Mutating a nanobody against a helix-turn-helix DNA binding domain protein

The target is a helix-turn-helix DNA binding domain protein, or possibly one domain of it: MTTITARPLHVIADEIKRDWAKPYYGAVPYLDAMAALGDIDERYGCDSAESIVLHFLANSGTWRGAVARRIKKELTEILG

The starting nanobody, numbered sequentially rather than by an antibody scheme: EVQLVESGGGVVQPGGSLRLSCAASGFDVRFSGLYWYRQAAGIERELIASITYRGKTSYVDSVKGRFTISRDNSENTMYLQMNSLRAEDTGLYYCAKEGPPPSLRPSDAEGLLYWGQGTLVTVSS

The two are predicted to dock like this:
């Protein structure tokens, strides 16, 4: 059952790393940045967490599977 | 790797229409800011249209009401519909994608955008 409570981004990033063992190199900086973030309202330096998540998603096209589909949906819902 | 390939340019009479395409690979157009620029001979490139990931569009005044930016996420492609073309619209048209955010780009990076090679539009009688 999907909850309305968003998981912290770093928790999500850890699950991504477990499922996507060799991430596409273009996604790695954003995945690493997500590992330093909690709430979508936070900032990573001068950039919003929203921007970090968007850039991860834009570079995640080769990450496939049931876990990938679930987490991409979860992240899209967090972005609103 | 990020690639952008423009197509659809050609020769058209004033008042005519053209539709430009920008086929993207190496990223998902759904989650990216995307742009059209044009460059007339001897002039710097000019931003003419933009679209955000949420679909909000913006245009320079000289093309507003005549040009429409759009994208097709299932085809990973961006478009520029150009109507009521004028001689002043002649130029090389480039599509562009937003680059890495400031916190994650090299400190000495030039250009904050990824570019295609351009497609030529000529409006002449």

All structures and binding effects here come from computational prediction, not from measurement.

Trial 1. S103Q changes a serine in the binder's CDR3 that rests against target Tyr44 and hydrogen bonds to Asp47 and the backbone of Tyr44 and Cys46. Predicted binding is reduced, so the starting design remains the baseline. The variant cannot be placed reliably on the target. Glutamine is also polar, but probably reaches too far to make serine's close-range bonds with this loop.

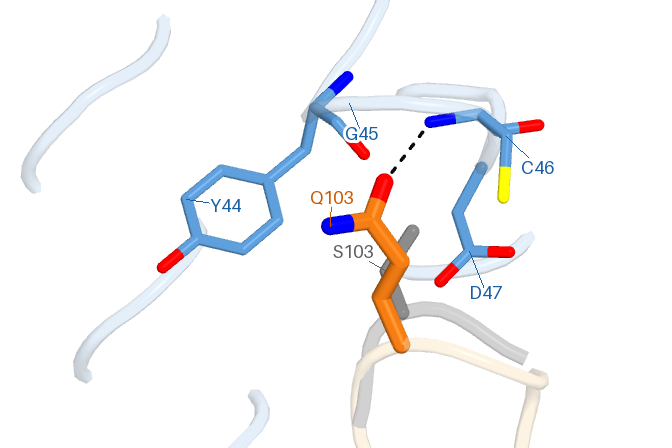
S103Q beside target Tyr44, Cys46 and Asp47, with the old side chain in gray, the new one in orange and target residues in blue. The close-ups each come from a single predicted structure, whose polar contacts are dashed; the text goes by what most predictions agree on, which may be fewer bonds.

Trial 2. P101N replaces the CDR3 proline lying against target Tyr30, Asp47 and His55. The result is a large predicted loss, with no trustworthy model of the complex. Proline both restricts a loop's shape and offers a nonpolar ring to aromatic neighbors, and asparagine likely does neither job well.

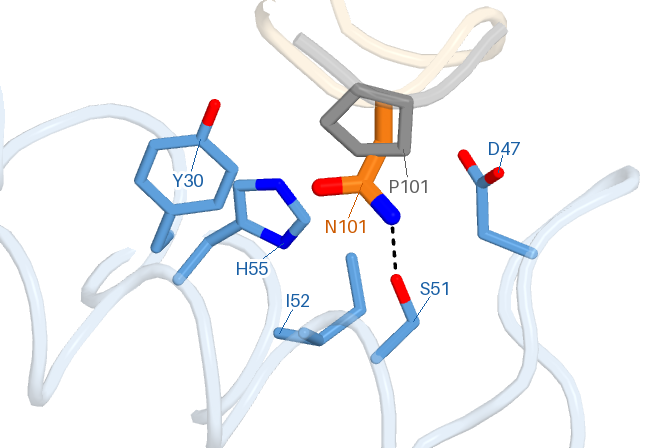
P101N with target Tyr30, Asp47 and His55.

Trial 3. S32L alters a CDR1 serine that only grazes target Ala58. Predicted binding is greatly improved, and the mutation enters the baseline. Leu32 now sits against target His55 and Ala58, while binder Tyr53 gives up a hydrogen bond to target Glu50 and gains contact with Leu79. The larger, hydrophobic side chain seems to fill space that serine leaves empty.

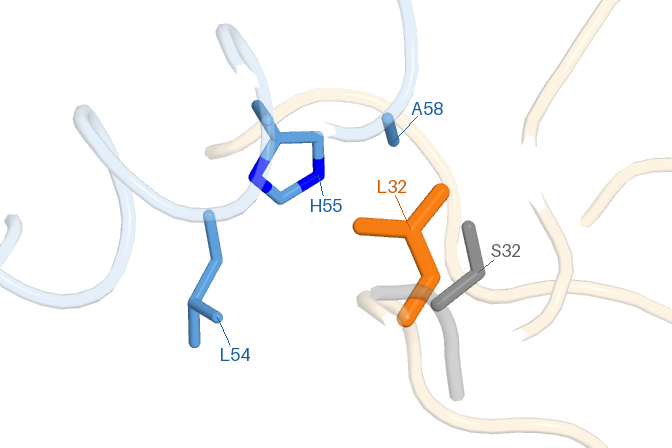
S32L with target Leu54, His55 and Ala58.

Trial 4. L104G removes the CDR3 side chain that contacts target Tyr30 and Tyr44. This is predicted to destabilize the complex severely, and no dependable binding arrangement emerges. Glycine presumably leaves those aromatic rings uncovered, and it may also make the loop more flexible.

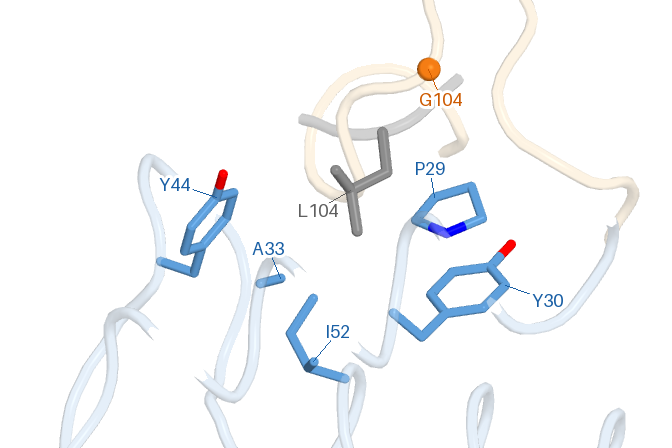
L104G laid onto the earlier design's pose, near target Tyr30, Tyr44 and Ile52.

Trial 5. F31Y/L104F changes the CDR1 phenylalanine resting on target Leu54, Leu57 and Ala58, along with the CDR3 leucine on target Tyr30 and Tyr44. The pair gives a predicted gain, and both mutations are carried forward. Tyr31 keeps the same partners, while Phe104 adds target Pro29, Ala33 and Ile52. Binder Ser103 loses its hydrogen bonds to the backbone of target Tyr44 and Cys46. Broader nonpolar contact could outweigh that cost, but the credit cannot be assigned to either mutation alone.

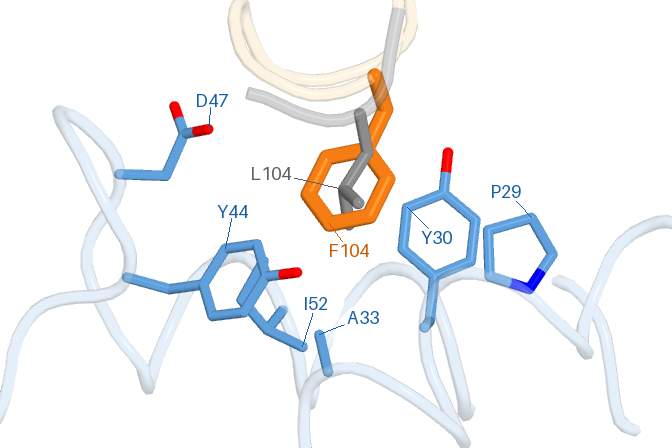
L104F among target Pro29, Tyr30, Ala33, Tyr44 and Ile52.

Trial 6. R54L replaces the CDR2 arginine that forms a salt bridge with target Glu50 and a hydrogen bond to the Leu79 backbone. The change is expected to hurt. Leucine finds no lasting partner, and binder Tyr53 leaves target Leu79 and regains its bond to Glu50. That exchange apparently cannot make up for arginine's charge and reach.

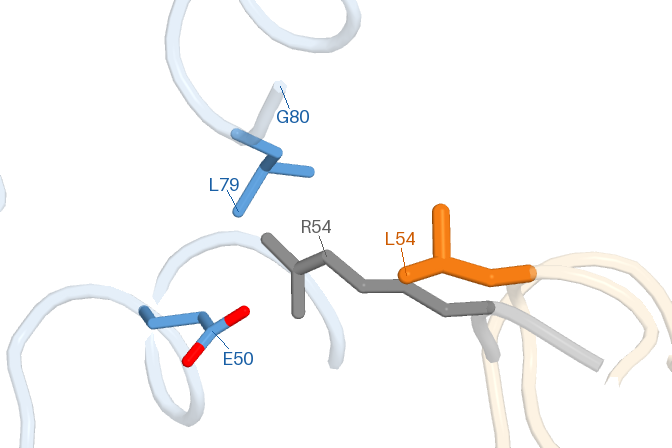
R54L with target Glu50, Leu79 and Gly80.

Trial 7. G99S adds a small side chain to a CDR3 residue whose backbone hydrogen bonds to target His55. Predicted binding is essentially unchanged, and the baseline keeps glycine. Serine makes the same backbone bond and nothing more, which suggests that its side chain fits but has nothing useful to reach.

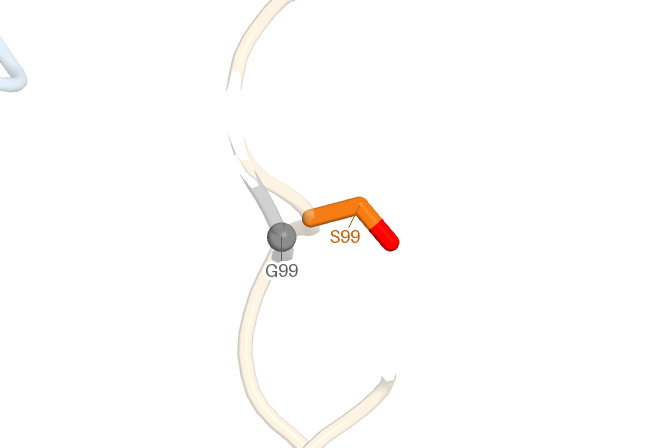
G99S, with no target residue near enough to be drawn.

Trial 8. Y31F/R54Q takes the hydroxyl off the binder ring lying on target Leu54, Leu57 and Ala58, and replaces the arginine that engages target Glu50 and Leu79. Together they are predicted to destabilize the complex. Phe31 retains the ring's contacts, but Gln54 makes no persistent ones. Binder Tyr53 again trades target Leu79 for Glu50, and binder Glu98 loses its contact with target His55. The resemblance to R54L points to the missing salt bridge, although Y31F may contribute.

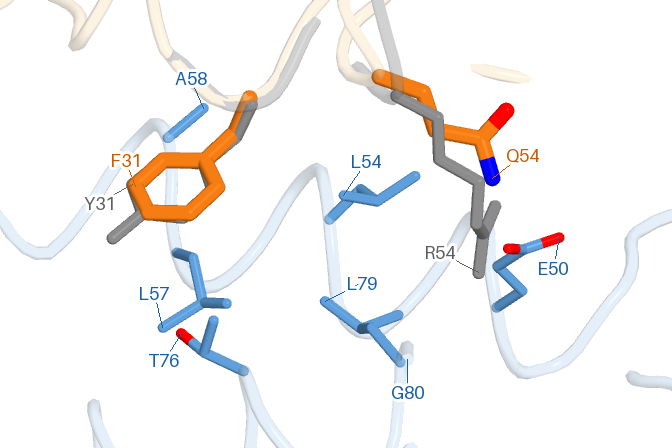
Y31F/R54Q with target Glu50, Leu54, Leu57, Ala58 and Leu79.

Trial 9. Y31I puts a branched aliphatic residue in place of the CDR1 tyrosine covering target Leu54, Leu57 and Ala58. Predicted binding is sharply reduced, and the binder's position becomes uncertain. Hydrophobicity alone appears insufficient here: isoleucine is shorter and has no flat face to lay across the target helix.

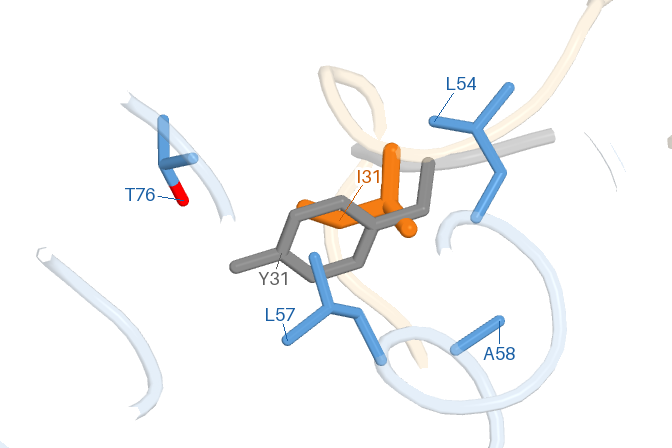
Y31I with target Leu54, Leu57, Ala58 and Thr76.

Trial 10. Y31F/Y53F removes the hydroxyls from binder Tyr31, which touches target Leu54, Leu57 and Ala58, and binder Tyr53, which touches target Leu54 and Leu79. The outcome is a predicted loss. Both phenylalanines keep those partners, so the contacts do not explain it. At least one hydroxyl seems useful, but this trial cannot say which.

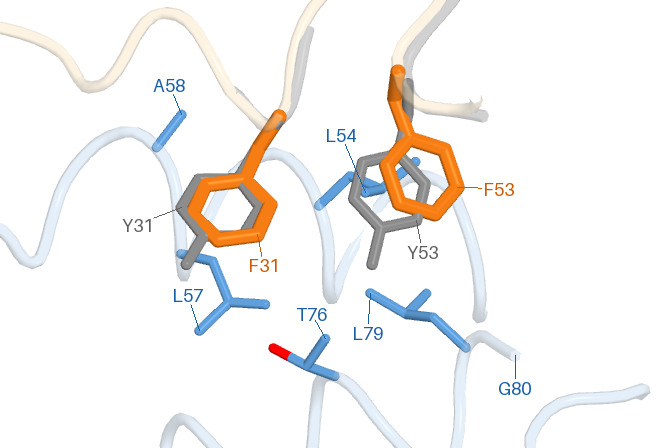
Y31F/Y53F with target Leu54, Leu57, Ala58 and Leu79.

Trial 11. P102F/L112N changes two CDR3 residues, a proline that leans on target Cys46 and a leucine with no consistent target partner. The combination is expected to hurt badly, and it yields no reliable complex to inspect. Phenylalanine might crowd the target loop, or either mutation might disturb the shape of CDR3. Their effects cannot be separated.

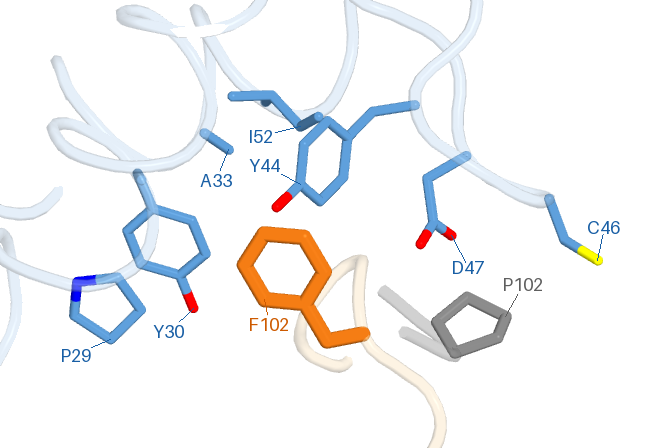
P102F with target Tyr30, Tyr44, Cys46 and Asp47.

Trial 12. Y53L exchanges the CDR2 ring that contacts target Leu54 and Leu79 for a smaller aliphatic group. A large predicted loss follows, leaving the binding geometry unresolved. Leucine is a reasonable chemical match for those neighbors, so the likelier problem is that it lacks the ring's size and shape.

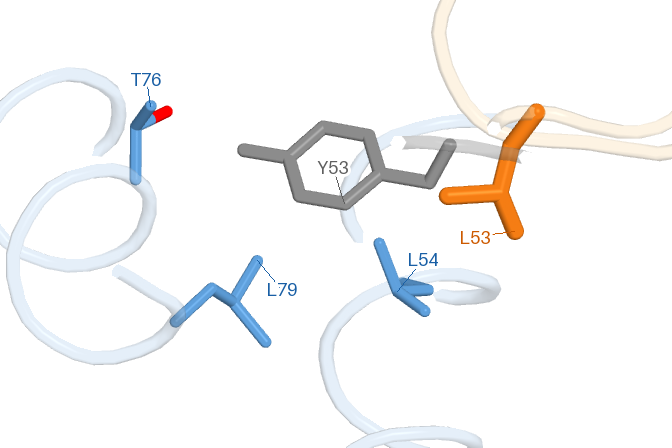
Y53L with target Leu54, Thr76 and Leu79.

Trial 13. D28M replaces a CDR1 aspartate that touches target Ala58 and shares a backbone-to-backbone hydrogen bond with it. Predicted binding stays about the same, so Asp28 remains in the baseline. Methionine preserves both interactions and also reaches target Gly61. The negative charge therefore looks dispensable, and the added contact brings no evident benefit.

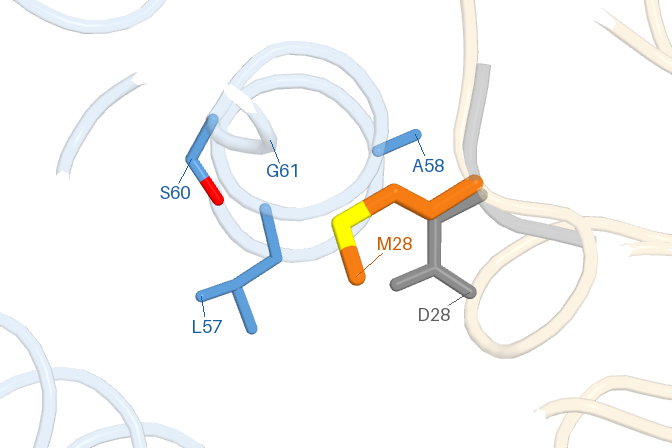
D28M with target Leu57, Ala58, Ser60 and Gly61.

Trial 14. F27Q swaps a CDR1 phenylalanine that just brushes target Ala58 for a polar amide. This is predicted to stabilize the complex, and it joins the baseline. Gln27 forms a hydrogen bond to target Asn59. The likely benefit is that a ring contributing little to the interface gives way to a side chain with a specific polar partner.

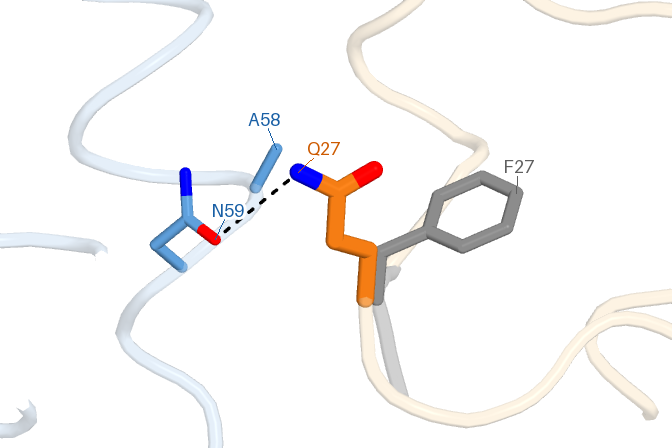
F27Q with target Ala58 and Asn59.

Trial 15. Y31L substitutes leucine for the binder tyrosine on target Leu54, Leu57 and Ala58. Predicted binding is greatly reduced, and the variant has no convincing placement. Since leucine and isoleucine branch differently yet fare alike, the missing aromatic ring is the simplest explanation for both.

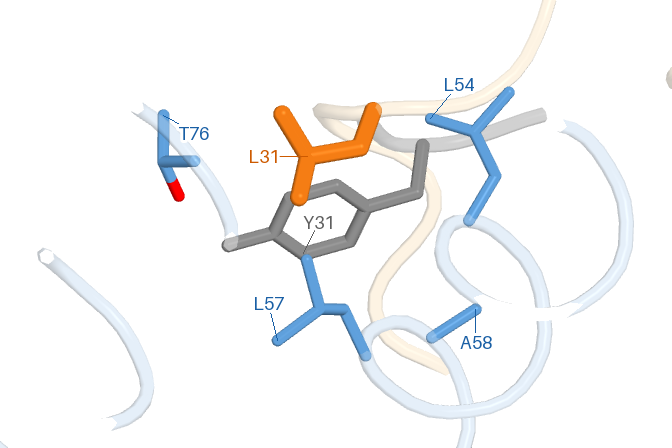
Y31L with target Leu54, Leu57, Ala58 and Thr76.

Trial 16. L32T shortens the CDR1 side chain that spans target His55 and Ala58. The mutation is expected to hurt. Threonine still touches His55 but no longer reaches Ala58. Binder Asp28 and Glu98 also stop nestling against target Ala58 and His55, respectively, although binder Gln27 picks up contact with Ala58. Like the original serine, threonine is probably too small and polar to fill this space.

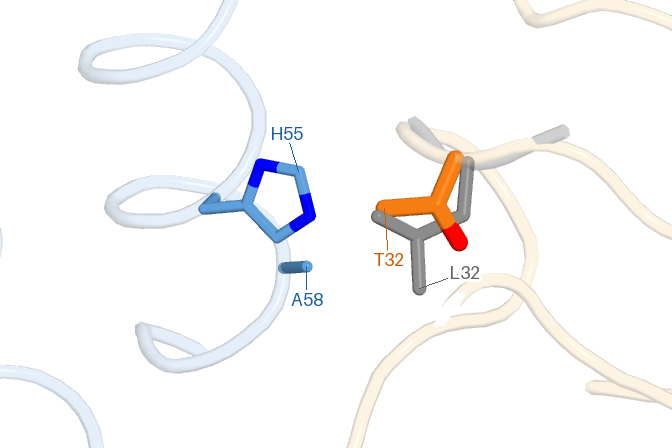
L32T with target His55 and Ala58.

Trial 17. L32Q/E98T changes the same leucine over target His55 and Ala58, plus the CDR3 glutamate that also lies against His55. The predicted loss is large, and the new contacts cannot be read with confidence. Disturbing both of these neighbors may leave target His55 poorly covered, though neither mutation is tested alone.

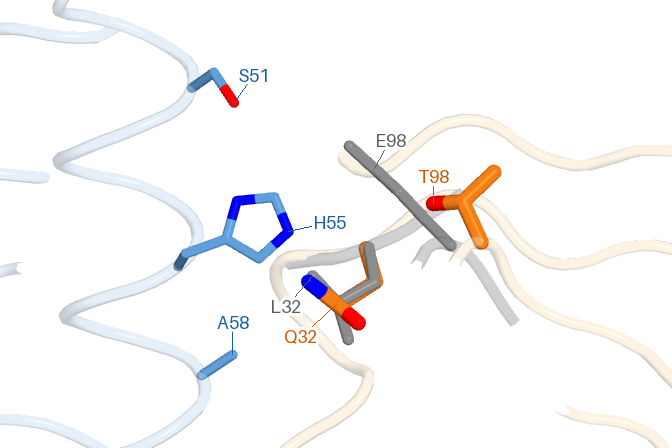
L32Q/E98T with target Ser51, His55 and Ala58.

Trial 18. F104H places a smaller, more polar ring where the CDR3 phenylalanine meets target Pro29, Tyr30, Ala33, Tyr44 and Ile52. Predicted binding is reduced. Histidine keeps Pro29, Tyr30 and Tyr44 and adds a hydrogen bond to target Asp47, but loses Ala33 and Ile52. Binder Ser103 regains its bond to the backbone of target Cys46, while binder Pro102 loses contact with that residue. Nonpolar coverage seems to be worth more here than the added hydrogen bonds.

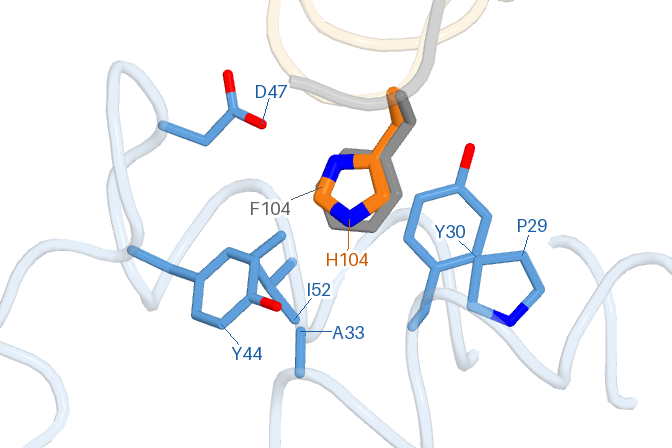
F104H among target Pro29, Tyr30, Ala33, Tyr44, Asp47 and Ile52.

Trial 19. D28S trims the CDR1 aspartate that rests on target Ala58 and bonds to it through the backbone. It is predicted to destabilize the complex, so the baseline stands. Serine retains both interactions, although binder Tyr53 loses contact with target Leu79. The local contacts offer no clear reason, and loss of charge is an unlikely one because neutral methionine is tolerated.

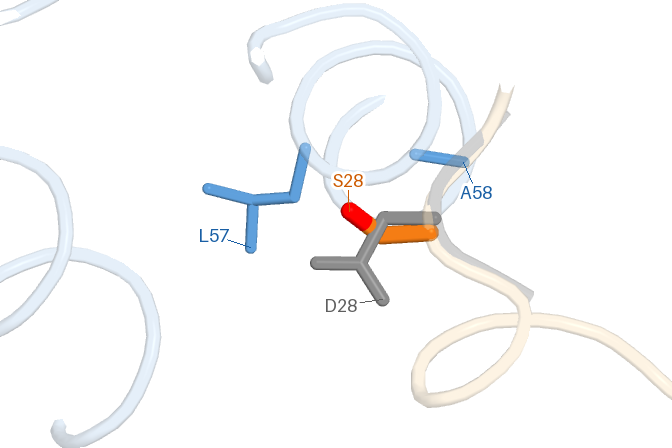
D28S with target Leu57 and Ala58.

The best design overall is the one from trial 14, carrying F27Q/F31Y/S32L/L104F. Its predicted binding is greatly improved over the start, and its interface is modelled with confidence.

Its sequence is: EVQLVESGGGVVQPGGSLRLSCAASGQDVRYLGLYWYRQAAGIERELIASITYRGKTSYVDSVKGRFTISRDNSENTMYLQMNSLRAEDTGLYYCAKEGPPPSFRPSDAEGLLYWGQGTLVTVSS

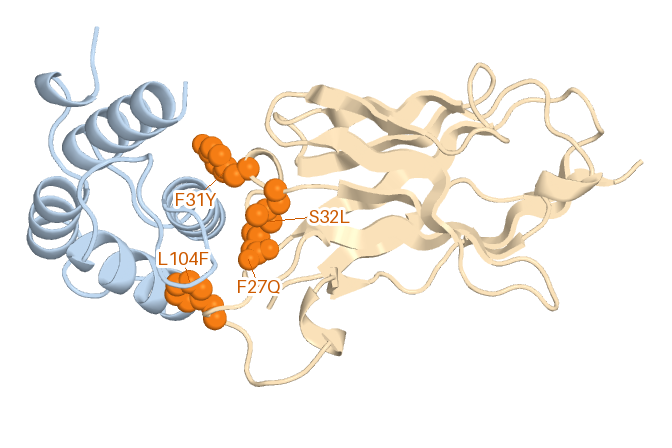
The final complex, with the target in pale blue, the binder in pale orange and the side chains that differ from the start as orange spheres.

Against this target, the predictions favor aromatic and hydrophobic cover for the helix running through Leu54, His55, Leu57 and Ala58. On the binder, that means tyrosines at positions 31 and 53 and a leucine at 32. A second nonpolar patch, formed by target Pro29, Tyr30, Ala33, Tyr44 and Ile52, is most fully covered by phenylalanine at binder position 104.

Around those patches, the predictions favor polar side chains of suitable length: binder Gln27 for target Asn59, binder Arg54 for target Glu50 and the Leu79 backbone, and the compact binder Ser103 for target Asp47. In CDR3, Pro101 is worth keeping, as probably are Glu98 and Pro102, although those two are changed only alongside other mutations. Binder positions 28 and 99 hydrogen bond through their backbones and allow some variation, accepting methionine and serine respectively.

The binder changes that the predictions argue against are aliphatic replacements at 31 or 53, removing both of those tyrosine hydroxyls, small polar residues at 32, and serine at 28. They also disfavor losing the charge at 54, putting asparagine at 101, lengthening Ser103 to glutamine, and giving up nonpolar bulk at 104, even in exchange for a new hydrogen bond.